Designing an antibody against ThiS

The target is the bacterial thiamine biosynthesis protein ThiS.

Target sequence: MDNRRRIMNITLNGKEKEIAENTSVENLVNELKLKDTPIVAEISGKIIKPENYSSAILEEGNIVELIRFVGGG

Starting antibody Fv, numbered sequentially along each chain: VH: EVQLQQSGPELVKPGASVKMSCKASGYTFTRHLMHWVKQKPGQGLEWIGFIFPYNGNTKYNEKFKGKATLTSDKSSSTAYMELSSLTSKDSAVYYCARGNTGDIPGQYWGQGTTLTVSS VL: DVLMTQTPLSLPVSLGDQASISCRSSQSQLQSIDLNDLEWYLQKPGQSPKLLIYKISDRLSGVPDRFSGSGSGTDFTLKISRVEAEDLGVYYCFQAFPGQNTFGGGTKLEIK

Co-folded model of the target and the binder:
Amino acid sequence: MDNRRRIMNITLNGKEKEIAENTSVENLVNELKLKDTPIVAEISGKIIKPENYSSAILEEGNIVELIRFVGGG
Amino acid sequence: EVQLQQSGPELVKPGASVKMSCKASGYTFTRHLMHWVKQKPGQGLEWIGFIFPYNGNTKYNEKFKGKATLTSDKSSSTAYMELSSLTSKDSAVYYCARGNTGDIPGQYWGQGTTLTVSS
Amino acid sequence: DVLMTQTPLSLPVSLGDQASISCRSSQSQLQSIDLNDLEWYLQKPGQSPKLLIYKISDRLSGVPDRFSGSGSGTDFTLKISRVEAEDLGVYYCFQAFPGQNTFGGGTKLEIK
């Protein structure tokens, strides 16, 4: 039972990031305080729609890209 | 001790391909990105891309798509880069570098592989 | 494409001087999350690059405290409070972006 909660490695916007096993895209977005920010989420080339954030479970080696809309000035 | 040992220098003719290697030791190979970086003589660093050896996922600088192909072999803890359709513009030193883990940044670089493309 | 512009390209100094190196990212068509995970590297002649600073301002273990990083958004600075001979070489900034990672063009710190 030494590994009851495992740490996984993904990339986030080109950098390695450690996350807990069973982390969803929703969990990641909340951790980054982006819940109310208009973003596009992509996992290994596939867009994840906001209604699917809670069911999209991250896996070791996923390439995650989060893109915020930067509004006009 | 983390070490990245790169393959030896290569002298090749234009139009050929080359595959160079980066053998990792001292850490769990599959849990870290392996980056590749180009440096032409007397010039700056250019990021080529990375591979995540756990599953083979890659990300490339757009400039190197179609030129570079990144692969890895978990059983030998070795990352590879193949460069295709070589020209003199591909002559450079190529580095592998281990990606960081957020809390322990990537601080390990290979010694570099010199590629010379000459007619 | 996102460009990282470093200034100056060459920075001649006397030993003991304070040095300051600037890195600015372009505002590309890519919209980024404000993660600001900028790194600084030093490459001495004949050597592989060496990481000095990560997360904008965090020094890697063993890096002297005369090195400091700062900045946010698109503008970042590396300062060296008292330049020593071992500090000479070419400094590169590096930042990850959605779609690509990129190095700055380099700043050569050299004796005037």

Every structure and outcome here comes from computation, and none has been measured.

1. Heavy-chain F52 rests against target N9, I10, T11 and G61. Light-chain D34 has no lasting contact, and light-chain G99 hydrogen-bonds through its backbone to target E65. Can you tell whether heavy-chain F52->Y with light-chain D34->G and G99->S improves or worsens predicted binding? Neither; it looks neutral, so the starting design stays. The tyrosine hydrogen-bonds to target E60 but keeps only G61 of its old packing partners, and neither new light-chain residue holds a contact. Gains and losses may cancel.

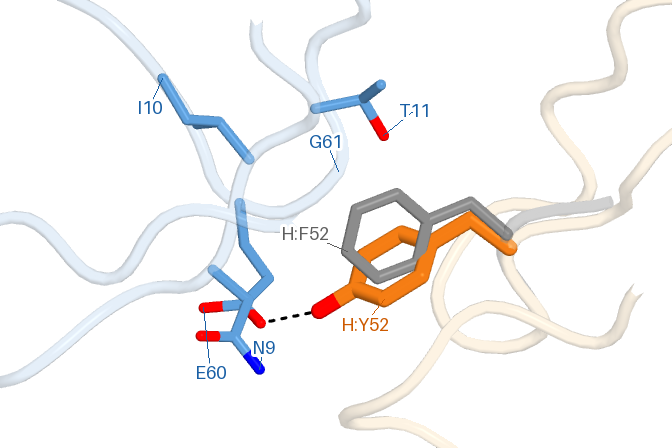
Heavy-chain F52->Y near target N9, T11, E60 and G61, with the old side chain gray, the new one orange and target residues blue. Throughout, dashed lines are the polar contacts of just the one model drawn; a bond that most other predictions lack is treated as absent in the text.

2. Heavy-chain N57 hydrogen-bonds to the backbone of target G61 and leans on I63, while light-chain A96 meets target G14 and K15. Is a variant with heavy-chain N57->D and light-chain A96->P predicted to bind more tightly than the best design so far? No, far less tightly, and no reliable complex emerges. Aspartate cannot donate a hydrogen bond as the amide does, and proline constrains the backbone, so either could be responsible.

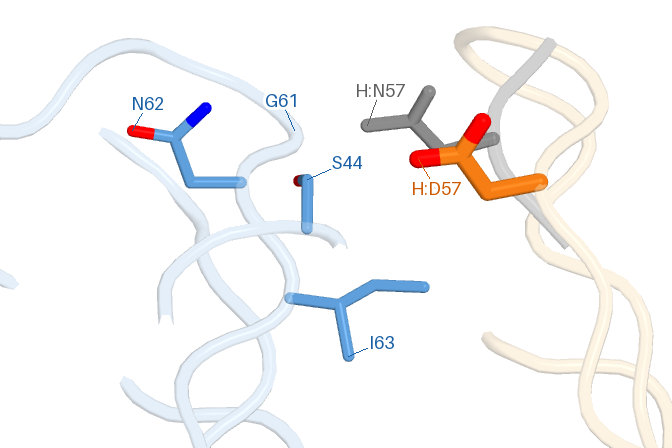
Heavy-chain N57->D beside target S44, G61, N62 and I63.

3. Heavy-chain F52 covers target N9 to T11 and G61, light-chain S32 grazes target R68, and light-chain E39 forms a salt bridge with target K15. Would you expect heavy-chain F52->A with light-chain S32->T and E39->P to be favourable or unfavourable for binding? Strongly unfavourable in the prediction, which leaves the antibody's placement uncertain. Removing both a broad ring and a charge pair is plausibly too costly, and proline may also distort the light-chain strand.

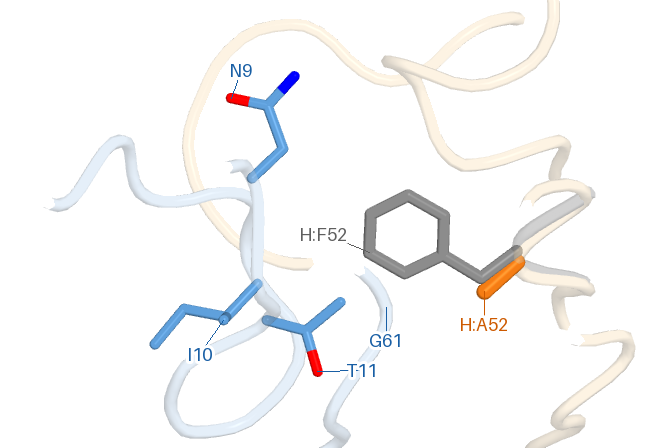
Heavy-chain F52->A laid onto the earlier design's pose, with target N9, I10, T11 and G61.

4. Heavy-chain F50 lies against target T11 and G14, and light-chain Q31 against target V70. Is heavy-chain F50->Q with light-chain Q31->W a predicted upgrade? No, a large downgrade, with no dependable binding arrangement. Glutamine may be a poor substitute for the ring's flat, nonpolar face, or tryptophan may crowd its surroundings.

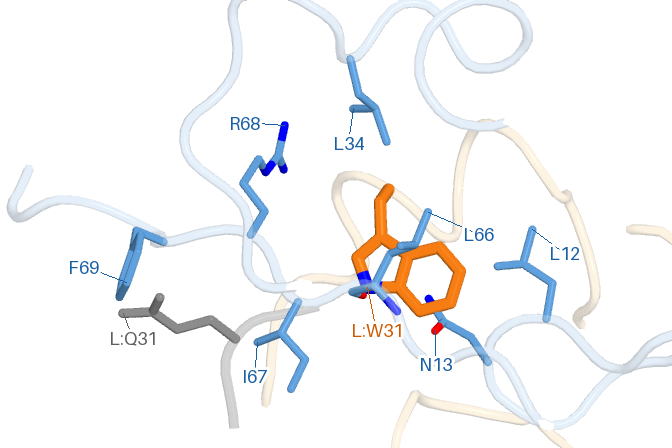
Light-chain Q31->W laid onto the earlier design's pose, near target L34, L66, I67 and R68.

5. Light-chain L35 sits against target L12 and N13, and light-chain E39 pairs with target K15. Is this binder improved by light-chain L35->A and E39->P? It appears not; predicted binding worsens sharply and the complex becomes uncertain. Alanine offers less surface for packing. E39->P has now featured in two heavy losses, which makes it a suspect, though never an isolated one.

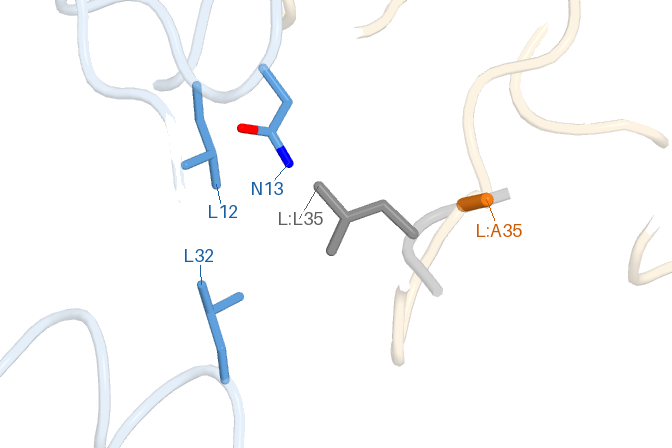
Light-chain L35->A laid onto the earlier design's pose, with target L12, N13 and L32.

6. Heavy-chain Y54 leans on target E60, and heavy-chain N57 contacts target G61 and I63. Can you tell whether heavy-chain Y54->H and N57->S help or hurt predicted binding? Neither; they look neutral and are not kept. Histidine still meets E60, serine still meets I63, and light-chain L30 picks up target V70. The hydrogen bond from position 57 to G61 disappears, suggesting that it is dispensable here.

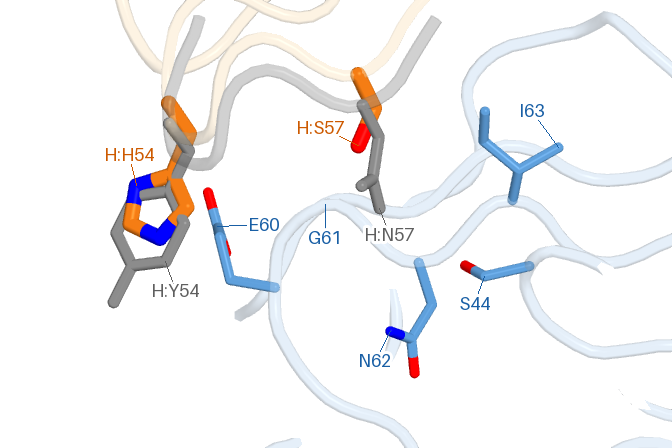
Heavy-chain N57->S and Y54->H near target E60, G61 and I63.

7. Heavy-chain F50 covers target T11 and G14, while light-chain Q31 touches target V70. Should a variant with heavy-chain F50->N and light-chain Q31->M bind more tightly than the best design so far? No, much less tightly by prediction, and its position on the target is unresolved. An amide again replaces the ring, so lost packing is a reasonable guess. However, light-chain Q31 changes in both this trial and trial 4, and could matter as much.

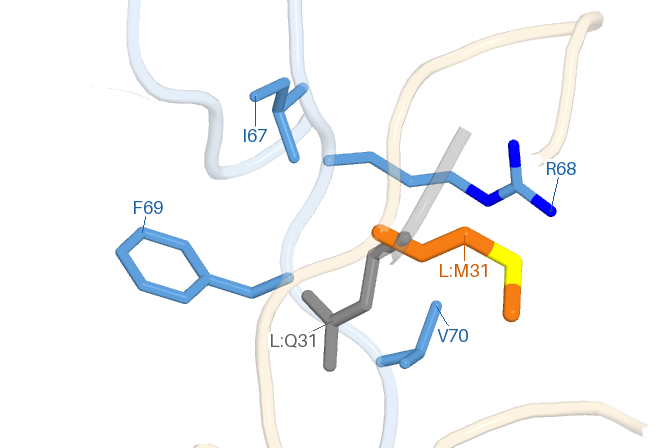
Light-chain Q31->M beside target I67, R68, F69 and V70.

8. Heavy-chain L33 touches target T11 and E16, with a backbone hydrogen bond to E16. Heavy-chain F52 covers target N9 to T11 and G61, and light-chain N101 hydrogen-bonds to the backbone of target G14. Are heavy-chain L33->P and F52->Y with light-chain N101->V favourable or unfavourable for predicted binding? Favourable, and all three are carried forward. Proline keeps the packing but loses the hydrogen bond, and valine only brushes G14. Tyrosine retains the old ring's partners and adds a hydrogen bond to the backbone of N9. That may help, but the same change was part of a neutral trial, so it cannot take sole credit.

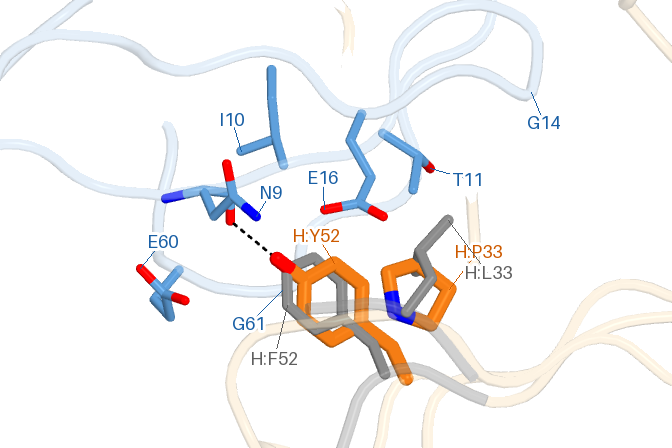
Heavy-chain F52->Y and L33->P near target N9, T11, E16 and G61.

9. Heavy-chain N100 now only skims target K15 and E16, and heavy-chain D103 holds no regular contact. Is heavy-chain N100->Y with D103->E a predicted upgrade? No, more of a sidegrade, so neither is kept. Tyrosine just grazes E16, glutamate comes near the like-charged target E18, and light-chain I33 gains target L32. The larger side chains seem to find nothing useful to grip.

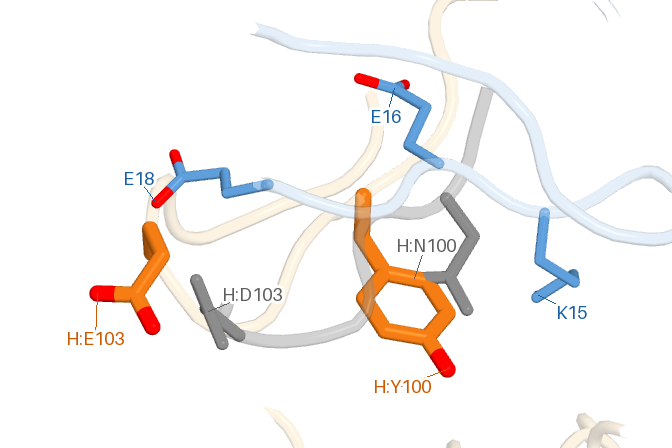
Heavy-chain D103->E and N100->Y near target K15, E16 and E18.

10. Heavy-chain R31 hydrogen-bonds with target I7 and N9 and forms a salt bridge with E60, while heavy-chain G99 lightly touches target E16. Is this binder improved by heavy-chain R31->A and G99->R? It appears not; predicted binding is far worse, with no trustworthy complex. Alanine cannot replace arginine's charge or reach, and the new arginine may be awkward to accommodate at the base of its loop.

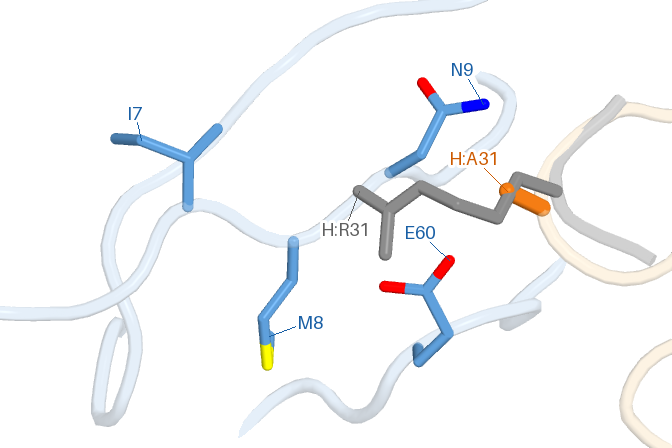
Heavy-chain R31->A beside target I7, M8, N9 and E60.

11. Heavy-chain Y52 hydrogen-bonds to target N9 and covers N9 to T11 and G61. Heavy-chain N57 now hydrogen-bonds to target S44 and G61 and touches I63. Can you tell whether heavy-chain Y52->F and N57->D improve or worsen predicted binding? They worsen it greatly, leaving the placement in doubt. Phenylalanine served in the starting design, whereas aspartate also featured in trial 2. Since serine was tolerated at 57, the likelier problem is negative charge against a face carrying target E60 and E65.

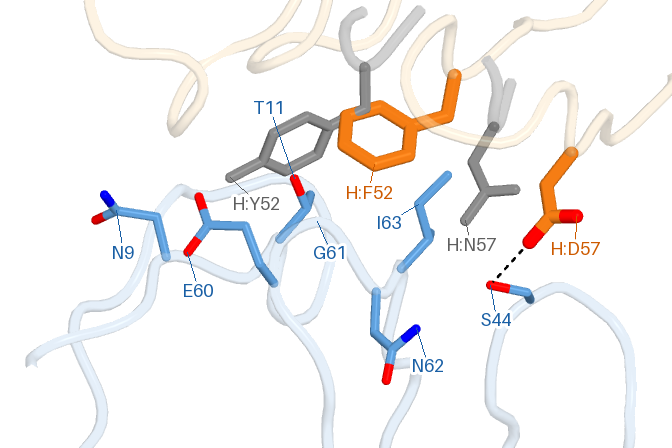
Heavy-chain Y52->F and N57->D near target N9, S44, G61 and I63.

12. Heavy-chain G99 grazes target E16, and light-chain G99 makes a backbone hydrogen bond to target E65. Is a variant with heavy-chain G99->L and light-chain G99->M predicted to bind more tightly than the best design so far? Yes, more tightly, and both changes stay. Each new residue keeps the old contact, while heavy-chain R31 loses its bond to target I7 and light-chain E39 its salt bridge to target K15. The contacts do not explain the gain; replacing flexible glycines may steady the loops.

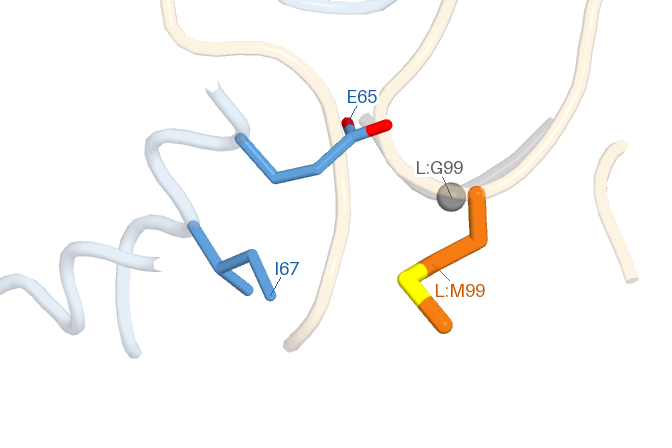
Light-chain G99->M beside target E65 and I67.

13. Heavy-chain G102 brushes target K15 and E16, and light-chain F97 brushes target N13 and E65. Would you call heavy-chain G102->N with light-chain F97->H favourable or unfavourable for predicted binding? Favourable, and both are adopted. Asparagine only skims K15, but histidine makes a backbone-to-backbone hydrogen bond with N13. Heavy-chain D103 now bonds to the backbone of target E18 despite their like charges. Light-chain D37 loses a salt bridge to K15 and light-chain A96 its packing there, so the added backbone bonds may outweigh those losses.

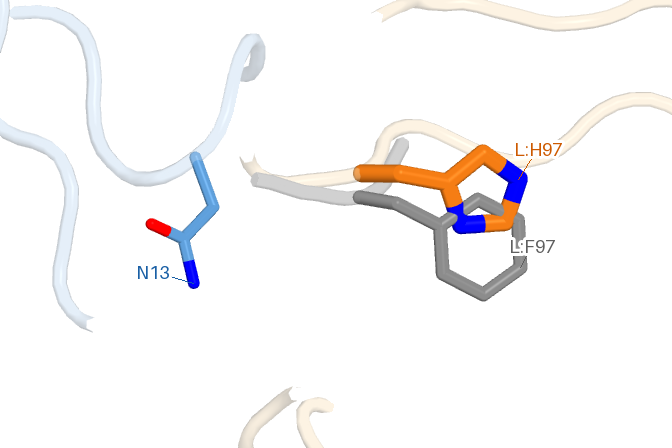
Light-chain F97->H beside target N13.

14. Heavy-chain F50 now lies against target T11 and I63, and light-chain V101 has slight contact with target G14. Is heavy-chain F50->V with light-chain V101->I a predicted upgrade? No, a large downgrade. Isoleucine settles against G14, but valine at 50 holds no contact. Heavy-chain Y52 also loses T11 and a hydrogen bond to target N9, and heavy-chain K59 loses its salt bridge to target E65. Being nonpolar seems insufficient at 50; the ring's reach probably matters too.

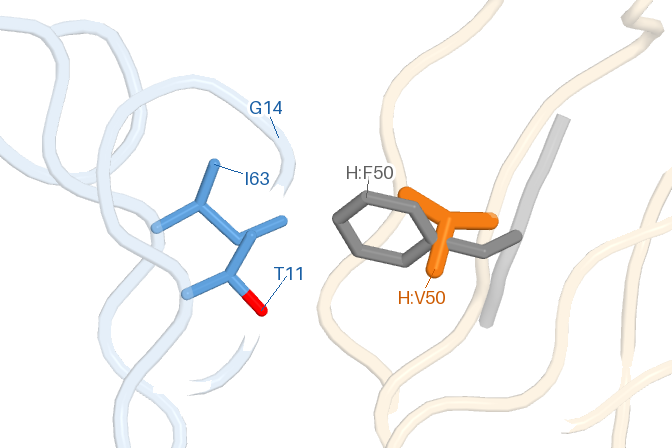
Heavy-chain F50->V near target T11, G14 and I63.

15. Heavy-chain P33 rests on target E16, and light-chain V101 skims target G14. Is this binder improved by heavy-chain P33->A and light-chain V101->N? It appears so, by prediction, and both are carried forward. Alanine has the backbone NH that proline lacks and hydrogen-bonds to E16, while asparagine bonds to the backbone of G14. Heavy-chain Y52 gives up its bonds to target N9 and gains packing with E60. Restoring the two hydrogen bonds surrendered in trial 8 probably helps.

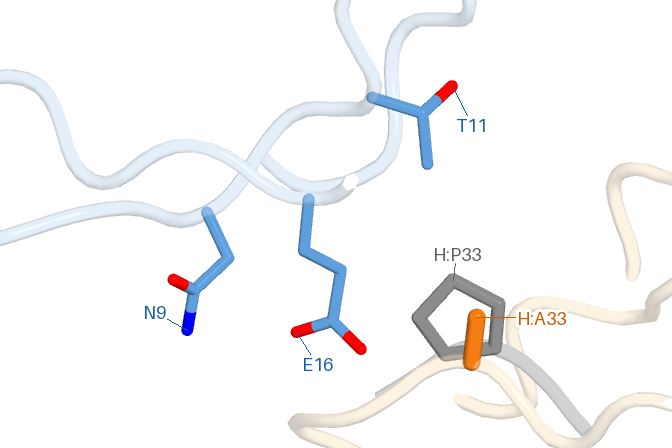
Heavy-chain P33->A near target N9, T11 and E16.

16. Heavy-chain A33 touches and hydrogen-bonds to target E16, and heavy-chain F50 lies against target T11 and I63. Can you tell whether heavy-chain A33->G and F50->W improve or worsen predicted binding? They worsen it, and are dropped. Glycine keeps the backbone bond but loses the packing. Tryptophan retains both partners and adds a hydrogen bond to E16, yet heavy-chain H32 loses its own bond to E16. The bigger ring may disturb its neighbours, or glycine may loosen the loop.

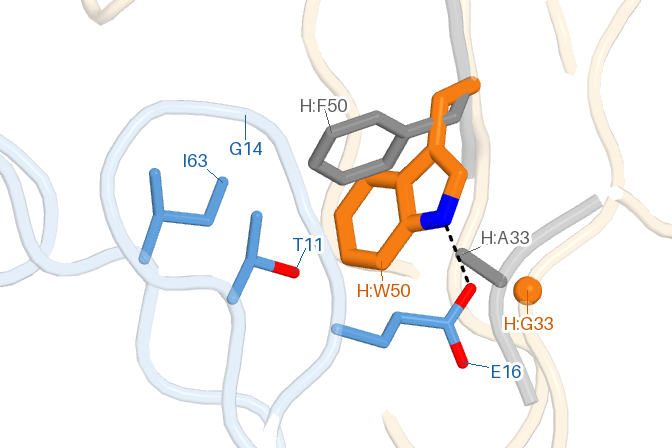
Heavy-chain F50->W and A33->G near target T11, G14, E16 and I63.

The best design overall comes from trial 15 and is predicted to bind far better than the start. It carries heavy-chain L33->A, F52->Y, G99->L and G102->N, and light-chain F97->H and G99->M.

Final sequence: VH: EVQLQQSGPELVKPGASVKMSCKASGYTFTRHAMHWVKQKPGQGLEWIGFIYPYNGNTKYNEKFKGKATLTSDKSSSTAYMELSSLTSKDSAVYYCARLNTNDIPGQYWGQGTTLTVSS VL: DVLMTQTPLSLPVSLGDQASISCRSSQSQLQSIDLNDLEWYLQKPGQSPKLLIYKISDRLSGVPDRFSGSGSGTDFTLKISRVEAEDLGVYYCFQAHPMQNTFGGGTKLEIK

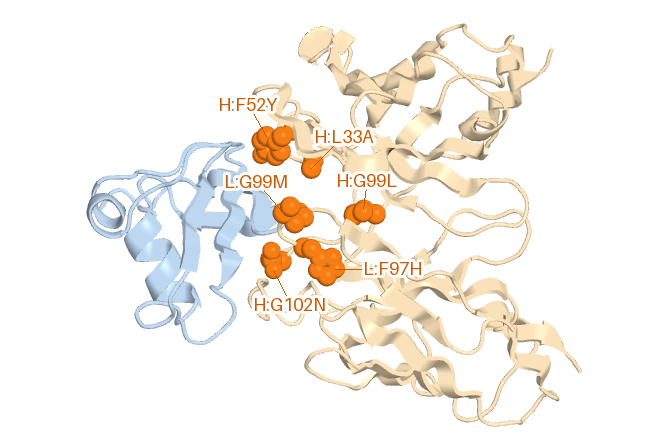
The whole final complex, with the target pale blue, the binder pale orange and side chains that differ from the start as orange spheres.

The predictions favor a binder that hydrogen-bonds along target N13 to E18. Heavy-chain H32, A33 and N102 converge on target E16, heavy-chain D103 reaches the backbone of target E18, and light-chain H97 and N101 bond to the backbone of target N13 and G14. A free backbone NH at heavy-chain 33 and an amide at light-chain 101 suit this stretch.

They also favor aromatic rings at heavy-chain 50 and 52, with phenylalanine over target T11 and I63 and tyrosine by target N9, E60 and G61. Opposite charges complete the fit: heavy-chain R31 and K59 meet target E60 and E65, and light-chain D37 and E39 meet target K15. Light-chain Q31, I33, L35 and P98 cover the nonpolar target residues V70, L34, L66, L12 and I67.

The predictions argue against aspartate at heavy-chain 57, proline at light-chain 39, replacing heavy-chain F50 or light-chain Q31, and trimming heavy-chain R31, heavy-chain 52 or light-chain L35 to alanine. Each was tried only alongside other changes, so these warnings remain inferences.